A histidine on a helix, with a glutamate one turn before it and an aspartate one turn after, is the landmark of this site. The target is a HicB family antitoxin from a type II toxin-antitoxin system of Gemmatimonadota, possibly just one domain of it. The binder is an antibody Fv. Every structure and binding outcome here is computed, and none is measured.

Target sequence: MIEYRGYTGIFEYDEEYEFFSGHIIDTRDGINFEGRTVAELKESMRHAVDDYLEFCEEKGRESPGCG

Starting antibody: VH: EVQLQQSGAELVKPGASVKLSCKASGYSFTSLYIYWVKQRPGQGPEWIGEINAHLGLTKFNEKFKSKATLTVDKSSSTAYIQLSSLTSEDSAVYYCSSKHAYFIWLQLTTYWGQGTTLTVSS VL: DVVMTQTPKFLLVSAGDRVTITCKASQSVGNNLAWYQQKPGQSPKLLIYYASNRYTGVPDRFTGSGYGTDFTFTISAVQAEDLAVYFCQQSSPFHLTFGGGTKLEIK

Backbone model:
Amino acid sequence: MIEYRGYTGIFEYDEEYEFFSGHIIDTRDGINFEGRTVAELKESMRHAVDDYLEFCEEKGRESPGCG
Amino acid sequence: EVQLQQSGAELVKPGASVKLSCKASGYSFTSLYIYWVKQRPGQGPEWIGEINAHLGLTKFNEKFKSKATLTVDKSSSTAYIQLSSLTSEDSAVYYCSSKHAYFIWLQLTTYWGQGTTLTVSS
Amino acid sequence: DVVMTQTPKFLLVSAGDRVTITCKASQSVGNNLAWYQQKPGQSPKLLIYYASNRYTGVPDRFTGSGYGTDFTFTISAVQAEDLAVYFCQQSSPFHLTFGGGTKLEIK
């Protein structure tokens, strides 16, 4: 598992699609991230967390998916 | 708000290929998953596949794996579906649809393009 | 893949009637079930997510319930503007599948 900005991501290699698939476990609705390599996967996680936090900051806690 | 603008209607001959587009605006394109859906008259929608706009990674309904190719162009915020070896069975309205990344468990398709009508006729 | 069986396929009702539509999943999808409305010539619009939550701006007459494999969508008092095809959609696991649709017509 990997961590970024207080969020924890878990991941595994998806043999059907031949890339890594992961999601954030700290949010009610989860957040996807994917990558062909572990380096790509980590960058994708950072991108997803940053976008999530930016969205929730703009929309407030009452927005669907924030929390 | 995500807005999805699809390309215009297509009339093509059997055996040809066609490439349909879906331009996204109103949100960061690289944070989107773009879904493609086929709908024939009087039938429910069928999921074709999805593309991760960040990296171009794809997942497919097995039924469509040899029929459809999904791509993205980040510089134009546009997703594409190419349909090959067209037959009359491919005549349908094709929709692109999108969800926010943070709805992973729902995979909720909250934003829909207007649809592109494809007609395959001799 | 999860097969969604939607019934009935067609309803003809009067304004003010109560409408009930059901979807049955071939395996459990938990509460990961959505309902869409598609008016003639338009793309689908989301009405209900997580089986029972109304999307923003959706009138109270539209409700959803269910968990696991059996799901129900209800319009408590049908209005003329509700003429549409209604679909369920499951999103668990990662492949989306839709019900066959219910065409609602009003006398």

Numbering is sequential along each chain. H: and L: mark the antibody's heavy and light chains, and unprefixed residues belong to the target. Each design is made from, and compared with, the best so far, called the parent sequence.

At the start, CDR-H1 meets the helical His47 and Asp51, CDR-H2 reaches from that helix to the strand residues Phe19 and Glu34, and CDR-H3 touches Asp29 through Asn32 as well as Tyr52 and Phe55.

## Design 1

Problem: Assume H:S28D + H:Y33H + H:F103S is introduced. Is binding predicted to drop?

Solution: Yes, it is predicted to drop. In the parent sequence, H:Ser28 has no steady contact, H:Tyr33 lies against Asn32 and hydrogen-bonds to Glu34, and H:Phe103 rests on Pro64. Smaller side chains may give up that packing, but the variant has no reliable pose to show which substitution matters.

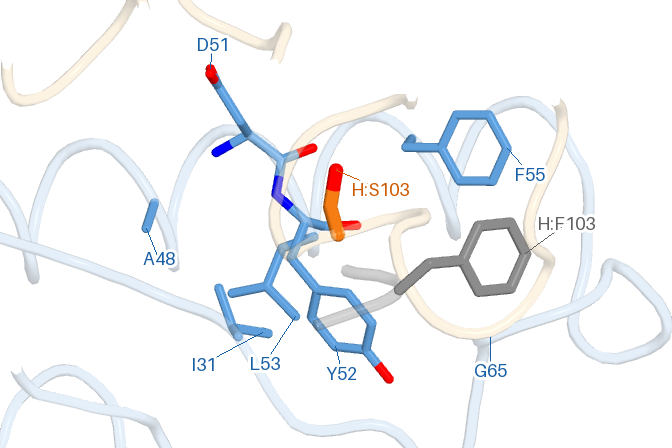
H:F103S, overlaid on the parent pose near Tyr52 and Phe55, with the old side chain gray, the new one orange and target residues blue. These views use one predicted model apiece and draw its polar contacts as dashes; the text counts only contacts that most of the models share.

## Design 2

Problem: True or false: with H:S31T, the antibody is predicted to bind less well than the parent sequence.

Solution: False; predicted binding is about the same. In CDR-H1, H:Ser31 hydrogen-bonds to His47 and Asp51. Threonine, with its extra methyl, packs against them instead, while H:Tyr27 gains contact with Phe55. The trade appears even, and serine stays.

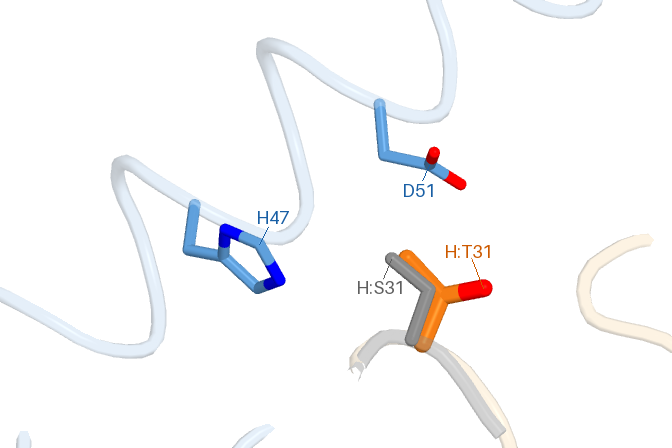
H:S31T beside His47 and Asp51.

## Design 3

Problem: May I ask whether H:Y102M is bad news for predicted binding?

Solution: It is neither good nor bad. In CDR-H3, H:Tyr102 leans on Tyr52 and Phe55, whereas methionine keeps only Tyr52. An unfavorable approach between H:Glu50 and Glu34 also disappears, perhaps offsetting the loss. The parent sequence is unchanged.

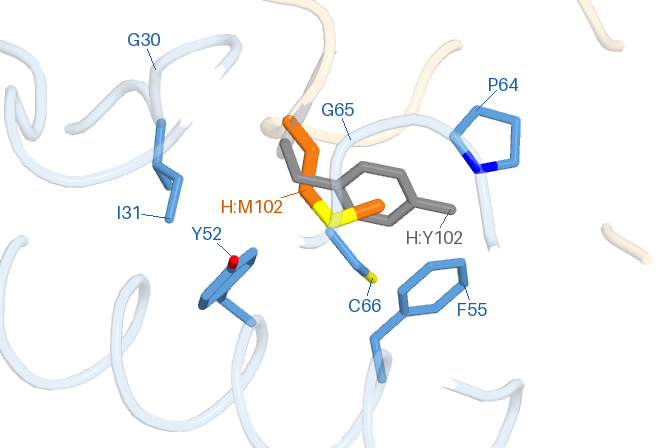
H:Y102M near Tyr52 and Phe55.

## Design 4

Problem: Assume H:S31A + H:Y102L is introduced. Is binding predicted to drop?

Solution: Yes, a drop is predicted. Alanine lacks the hydroxyl that bonds to His47 and Asp51, and leucine lacks the ring that meets Tyr52 and Phe55. Each position tolerated a different substitution alone, but this pair yields no dependable pose, so the cause is unresolved.

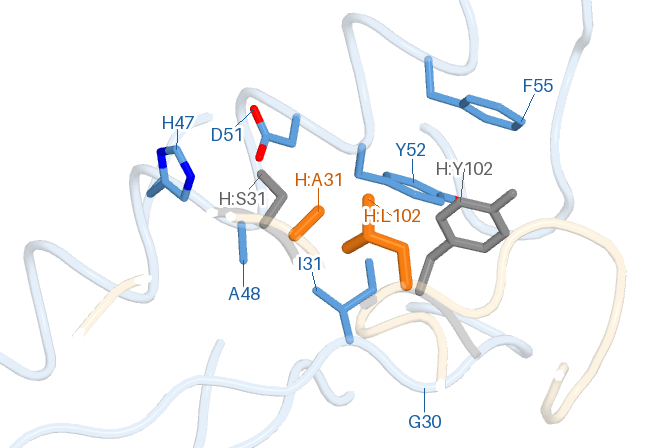
H:S31A + H:Y102L near His47, Asp51, Tyr52 and Phe55.

## Design 5

Problem: True or false: H:Y33Q + H:Y102L + H:F103V lowers predicted binding.

Solution: True; it is expected to bind less well. H:Gln33 only grazes Glu34, where tyrosine made a hydrogen bond. H:Leu102 keeps Phe55 but loses Tyr52, and H:Val103 leaves Pro64 without finding another partner. Elsewhere, H:Thr30 gains packing on His47, but H:Ile104 leaves Asn32 and L:Tyr50 loses its bond to Asp29. Replacing these aromatic rings together seems to thin the interface.

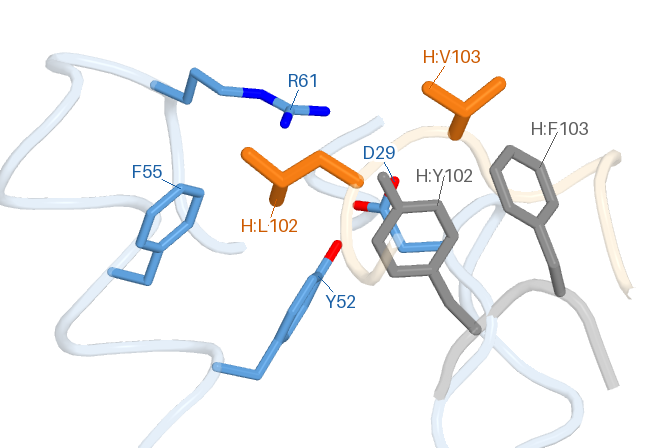
H:Y102L + H:F103V near Tyr52 and Phe55, with the old binder overlaid on the new pose.

## Design 6

Problem: Might H:L57D + H:Y102F + L:Y50R be bad news for predicted binding?

Solution: Yes, very bad news. Aspartate puts a negative charge where H:Leu57 touched Phe19, Glu34, Gly35 and Arg36. Phenylalanine removes the H:Tyr102 hydroxyl, and arginine replaces the CDR-L2 tyrosine bonded to Asp29. Repulsion from Glu34 is plausible, but with no trustworthy pose it remains a guess.

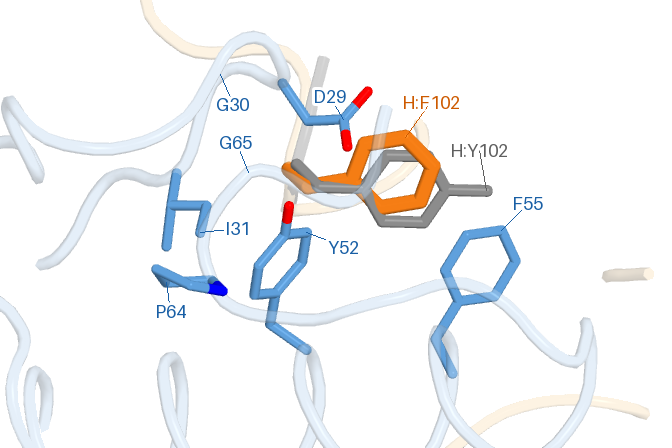
H:Y102F near Tyr52 and Phe55.

## Design 7

Problem: Assume H:L55F + H:T58F + H:Y102G is introduced. Is binding predicted to drop?

Solution: Yes, predicted binding falls. In CDR-H2, H:Leu55 touches Glu40 and bonds through its backbone to Arg36, while H:Thr58 brushes Tyr17 and Phe19. Phenylalanines may crowd this loop, and glycine strips away the side chain that met Tyr52 and Phe55. The pose is too uncertain to separate these effects.

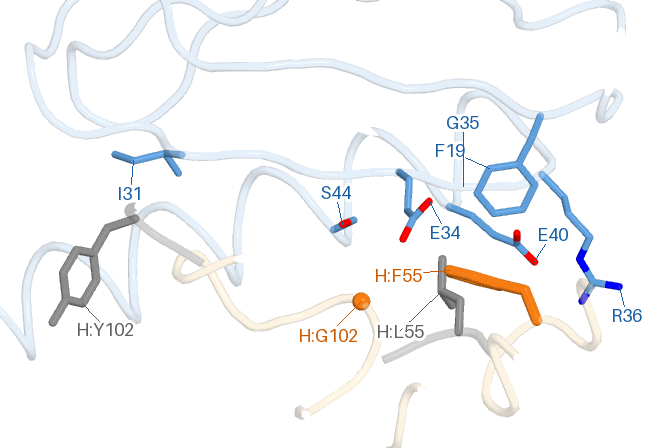
H:L55F + H:Y102G, with Phe19, Glu34, Arg36 and Glu40.

## Design 8

Problem: True or false: with H:I34V + H:H54Y + H:F103I, the antibody is predicted to bind less well than the parent sequence.

Solution: False; it is predicted to bind better. Position H:34 has no steady contact before or after. H:Tyr54 keeps histidine's hydrogen bond to Glu43 and contact with His47, and packs against Glu43 in place of Ser44. H:Ile103 settles on Tyr52 and Phe55, a greasy patch suited to its branched side chain, whereas phenylalanine touched Pro64.

H:His100 now bonds to Asp51, and H:Tyr102 bonds to His47 and pairs backbone to backbone with Asn32. These gains seem to outweigh the lost bonds from H:Asn52 to Glu34 and L:Tyr50 to Asp29, and the lost H:Leu55 contact with Glu40. No single substitution can be credited, and all three enter the parent sequence.

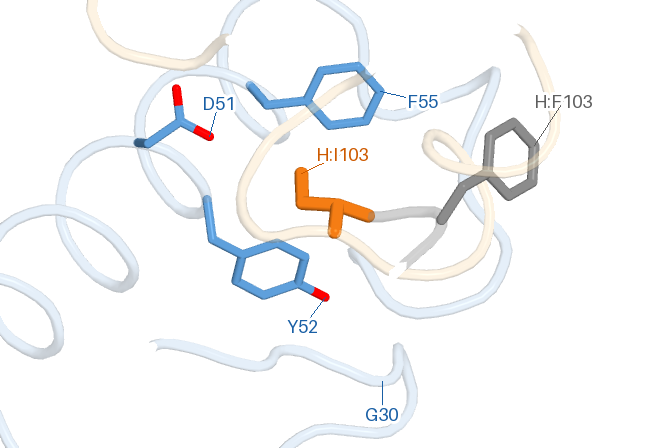
H:F103I near Tyr52 and Phe55, with the old binder overlaid on the new pose.

## Design 9

Problem: Would you say H:L57N is bad news for predicted binding?

Solution: No, it makes little difference. Leucine covers Phe19, Gly35 and Arg36. Asparagine keeps Arg36 and uses its amide to bond to Glu40, while H:Ile104 picks up Ile31. Polar contact apparently makes up for lost packing. Leucine is retained.

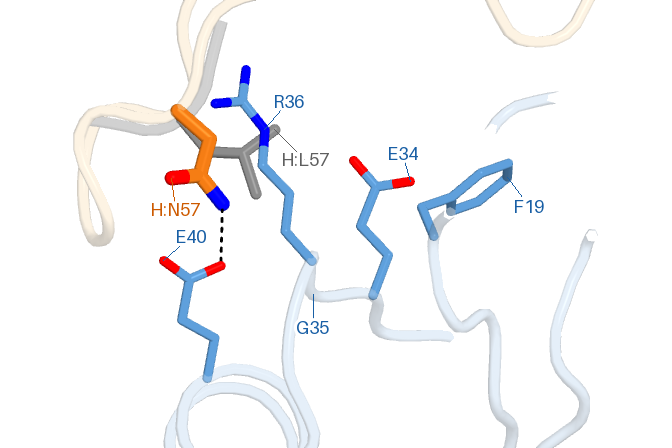
H:L57N among Phe19, Arg36 and Glu40.

## Design 10

Problem: Assume H:H100R is introduced. Is binding predicted to drop?

Solution: Yes, it is predicted to weaken. In CDR-H3, histidine bonds to Asp51, whereas the longer arginine lies along Phe55 and forms a salt bridge with Glu58. CDR-H1 gains bonds to Asp51 and His47, but H:Tyr102 loses its bond to His47 and L:Phe94 leaves Tyr17. The new charge pair probably cannot repay the disturbed fit, so histidine stays.

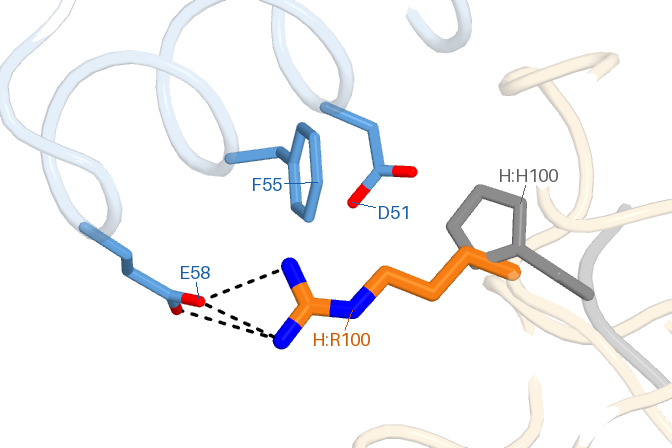
H:H100R near Asp51, Phe55 and Glu58.

## Design 11

Problem: True or false: H:Y27D + H:Y33F + H:Y102L lowers predicted binding.

Solution: True, and by a wide margin. Aspartate brings negative charge where H:Tyr27 skimmed Asp51 and Phe55. Phenylalanine cannot make the H:Tyr33 bond to Glu34. Leucine replaces a tyrosine that now rests against Phe33, His47, Ala48 and Asp51 and bonds to His47. No credible pose emerges, so the loss cannot be apportioned.

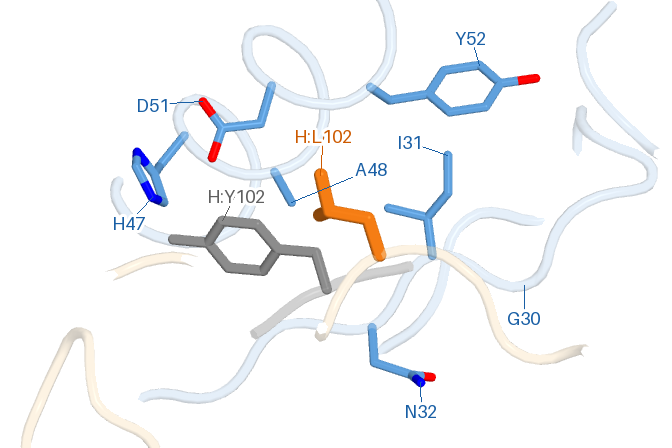
H:Y102L near Asn32, His47, Ala48 and Asp51.

## Design 12

Problem: May I ask whether H:Y54K + H:Y102M is bad news for predicted binding?

Solution: Yes, it is very bad news. Despite its positive charge, H:Lys54 hardly reaches Glu43 or His47, both of which tyrosine engaged. H:Met102 keeps only Ala48, losing the bonds to Asn32 and His47.

The pose shifts. H:Asn52 and L:Tyr50 regain their old bonds, but H:His100 loses Asp51, H:Ile103 loses Tyr52, and H:Ile104 loses its backbone bond to Gly30. Methionine was tolerated in design 3, so either the lysine is costly or H:Tyr102 matters more in its newer setting, or both.

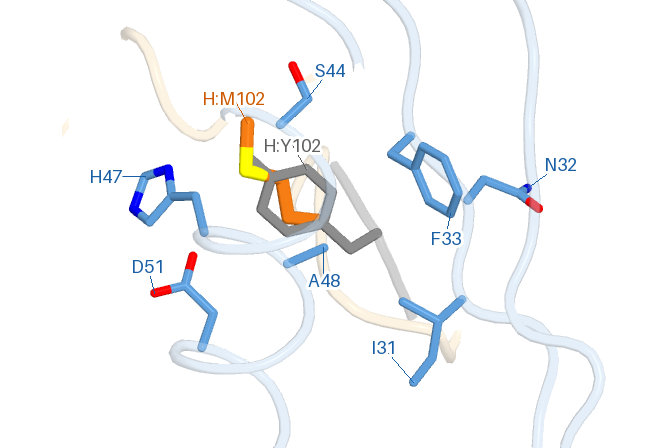
H:Y102M near Asn32, His47, Ala48 and Asp51.

## Design 13

Problem: Assume H:L108H + L:L96I is introduced. Is binding predicted to drop?

Solution: No, it is predicted to rise. Neither position, in CDR-H3 and CDR-L3 respectively, steadily touches the target before or after, and the only gain is H:Leu55 meeting Ser44. The contacts hardly explain the result, though an indirect effect on loop shape is possible. Both substitutions join the parent sequence.

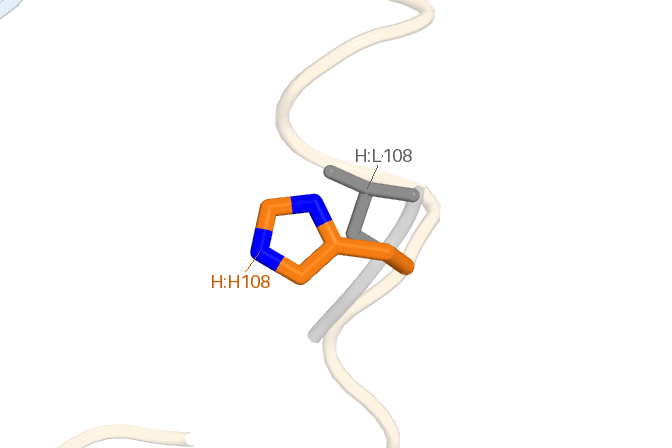
H:L108H, with no target residue close enough to draw.

## Design 14

Problem: True or false: with H:Y33D, the antibody is predicted to bind less well than the parent sequence.

Solution: False; predicted binding improves. H:Tyr33 touches Glu34 and hydrogen-bonds to it, whereas the shorter aspartate makes no steady target contact. The contacts do not explain the gain, but they suggest that this bond is dispensable here. The earlier losses with histidine, glutamine and phenylalanine at H:33 all involved other substitutions. Aspartate is carried forward.

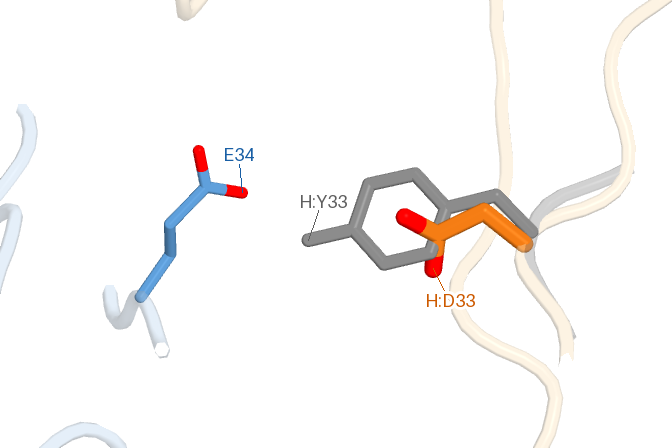
H:Y33D near Glu34.

## Design 15

Problem: Might H:T58Q + H:Y102I be bad news for predicted binding?

Solution: Yes, it is bad news. H:Thr58 bonds through its backbone to Arg36, while glutamine merely brushes Arg36 and Phe19. H:Ile102 preserves the backbone pairing with Asn32 and the packing on Ala48 and Asp51, but loses His47. H:Leu55 trades Glu43 for Glu40, and the bonds from H:His100 to Asp51 and H:Gln107 to Asn32 vanish. A weakened hydrogen-bond network is the likely cost, though either substitution could be responsible.

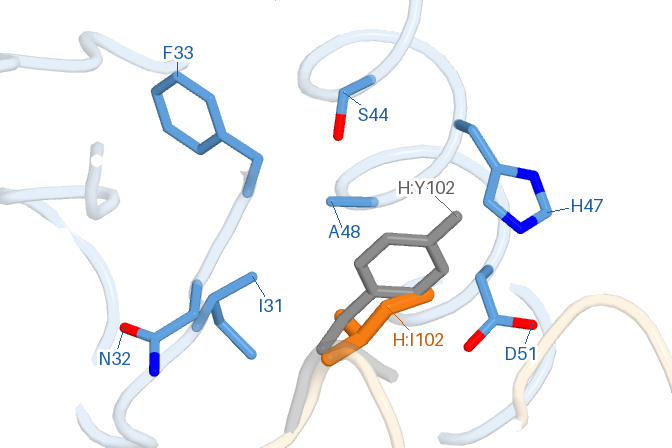
H:Y102I near Asn32, His47, Ala48 and Asp51.

## Design 16

Problem: Assume H:Y54T is introduced. Is binding predicted to drop?

Solution: Yes, a drop is predicted. Tyrosine spans Glu43 and His47 and bonds to the glutamate, while threonine touches only His47. Its hydroxyl probably sits too near the backbone to reach Glu43. Histidine made that bond and lysine did not, which suggests that a ring carrying a hydrogen-bond donor suits this spot. Tyrosine stays.

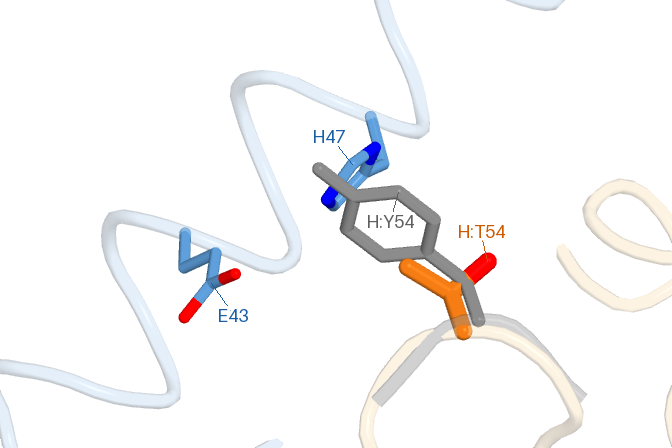
H:Y54T beside Glu43 and His47.

## What the target wants

The best overall is design 14, which carries H:Y33D + H:I34V + H:H54Y + H:F103I + H:L108H + L:L96I. It is predicted to bind far better than the starting antibody, with a confidently modelled interface.

Final antibody: VH: EVQLQQSGAELVKPGASVKLSCKASGYSFTSLDVYWVKQRPGQGPEWIGEINAYLGLTKFNEKFKSKATLTVDKSSSTAYIQLSSLTSEDSAVYYCSSKHAYIIWLQHTTYWGQGTTLTVSS VL: DVVMTQTPKFLLVSAGDRVTITCKASQSVGNNLAWYQQKPGQSPKLLIYYASNRYTGVPDRFTGSGYGTDFTFTISAVQAEDLAVYFCQQSSPFHITFGGGTKLEIK

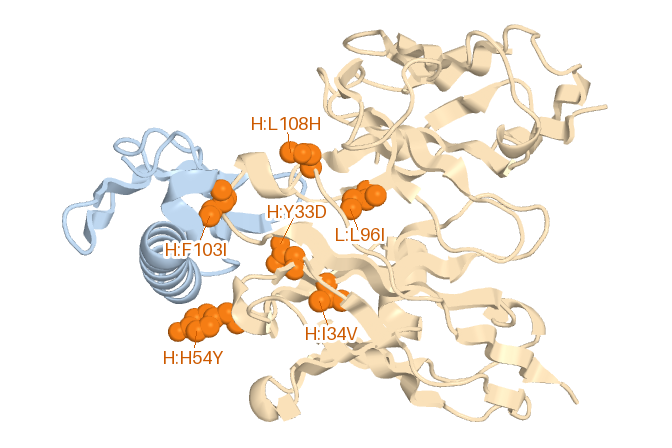
The final complex, with the target pale blue, the binder pale orange and side chains that differ from the start as orange spheres.

Along the helix, the predictions favor polar rings: H:Tyr54 at Glu43 and His47, H:His100 at Asp51, and H:Tyr102 at His47. Single substitutions support the first two, while the case for H:Tyr102 rests on combined changes. A small hydroxyl side chain suits H:31, beside Asp51.

The Tyr52 and Phe55 patch takes hydrophobic side chains, with H:Ile103 on both and H:Trp105 and H:Leu106 on Phe55. CDR-H3 also pairs its backbone with Gly30 and Asn32 through H:Ile104 and H:Tyr102. Around Phe19 and Arg36, H:57 accepts leucine or asparagine, H:Lys59 forms a salt bridge with Glu34, and L:Phe94 and L:His95 cover nearby Tyr17. Aspartate is favored over tyrosine at H:33, for reasons that remain unclear.

The predictions argue against shortening H:54 to threonine, lengthening H:100 to arginine, or replacing H:Tyr102 together with other contact residues. Although the target is acidic, none of the designs that introduced lysine or arginine improved predicted binding, so fit appears to count for more than added positive charge.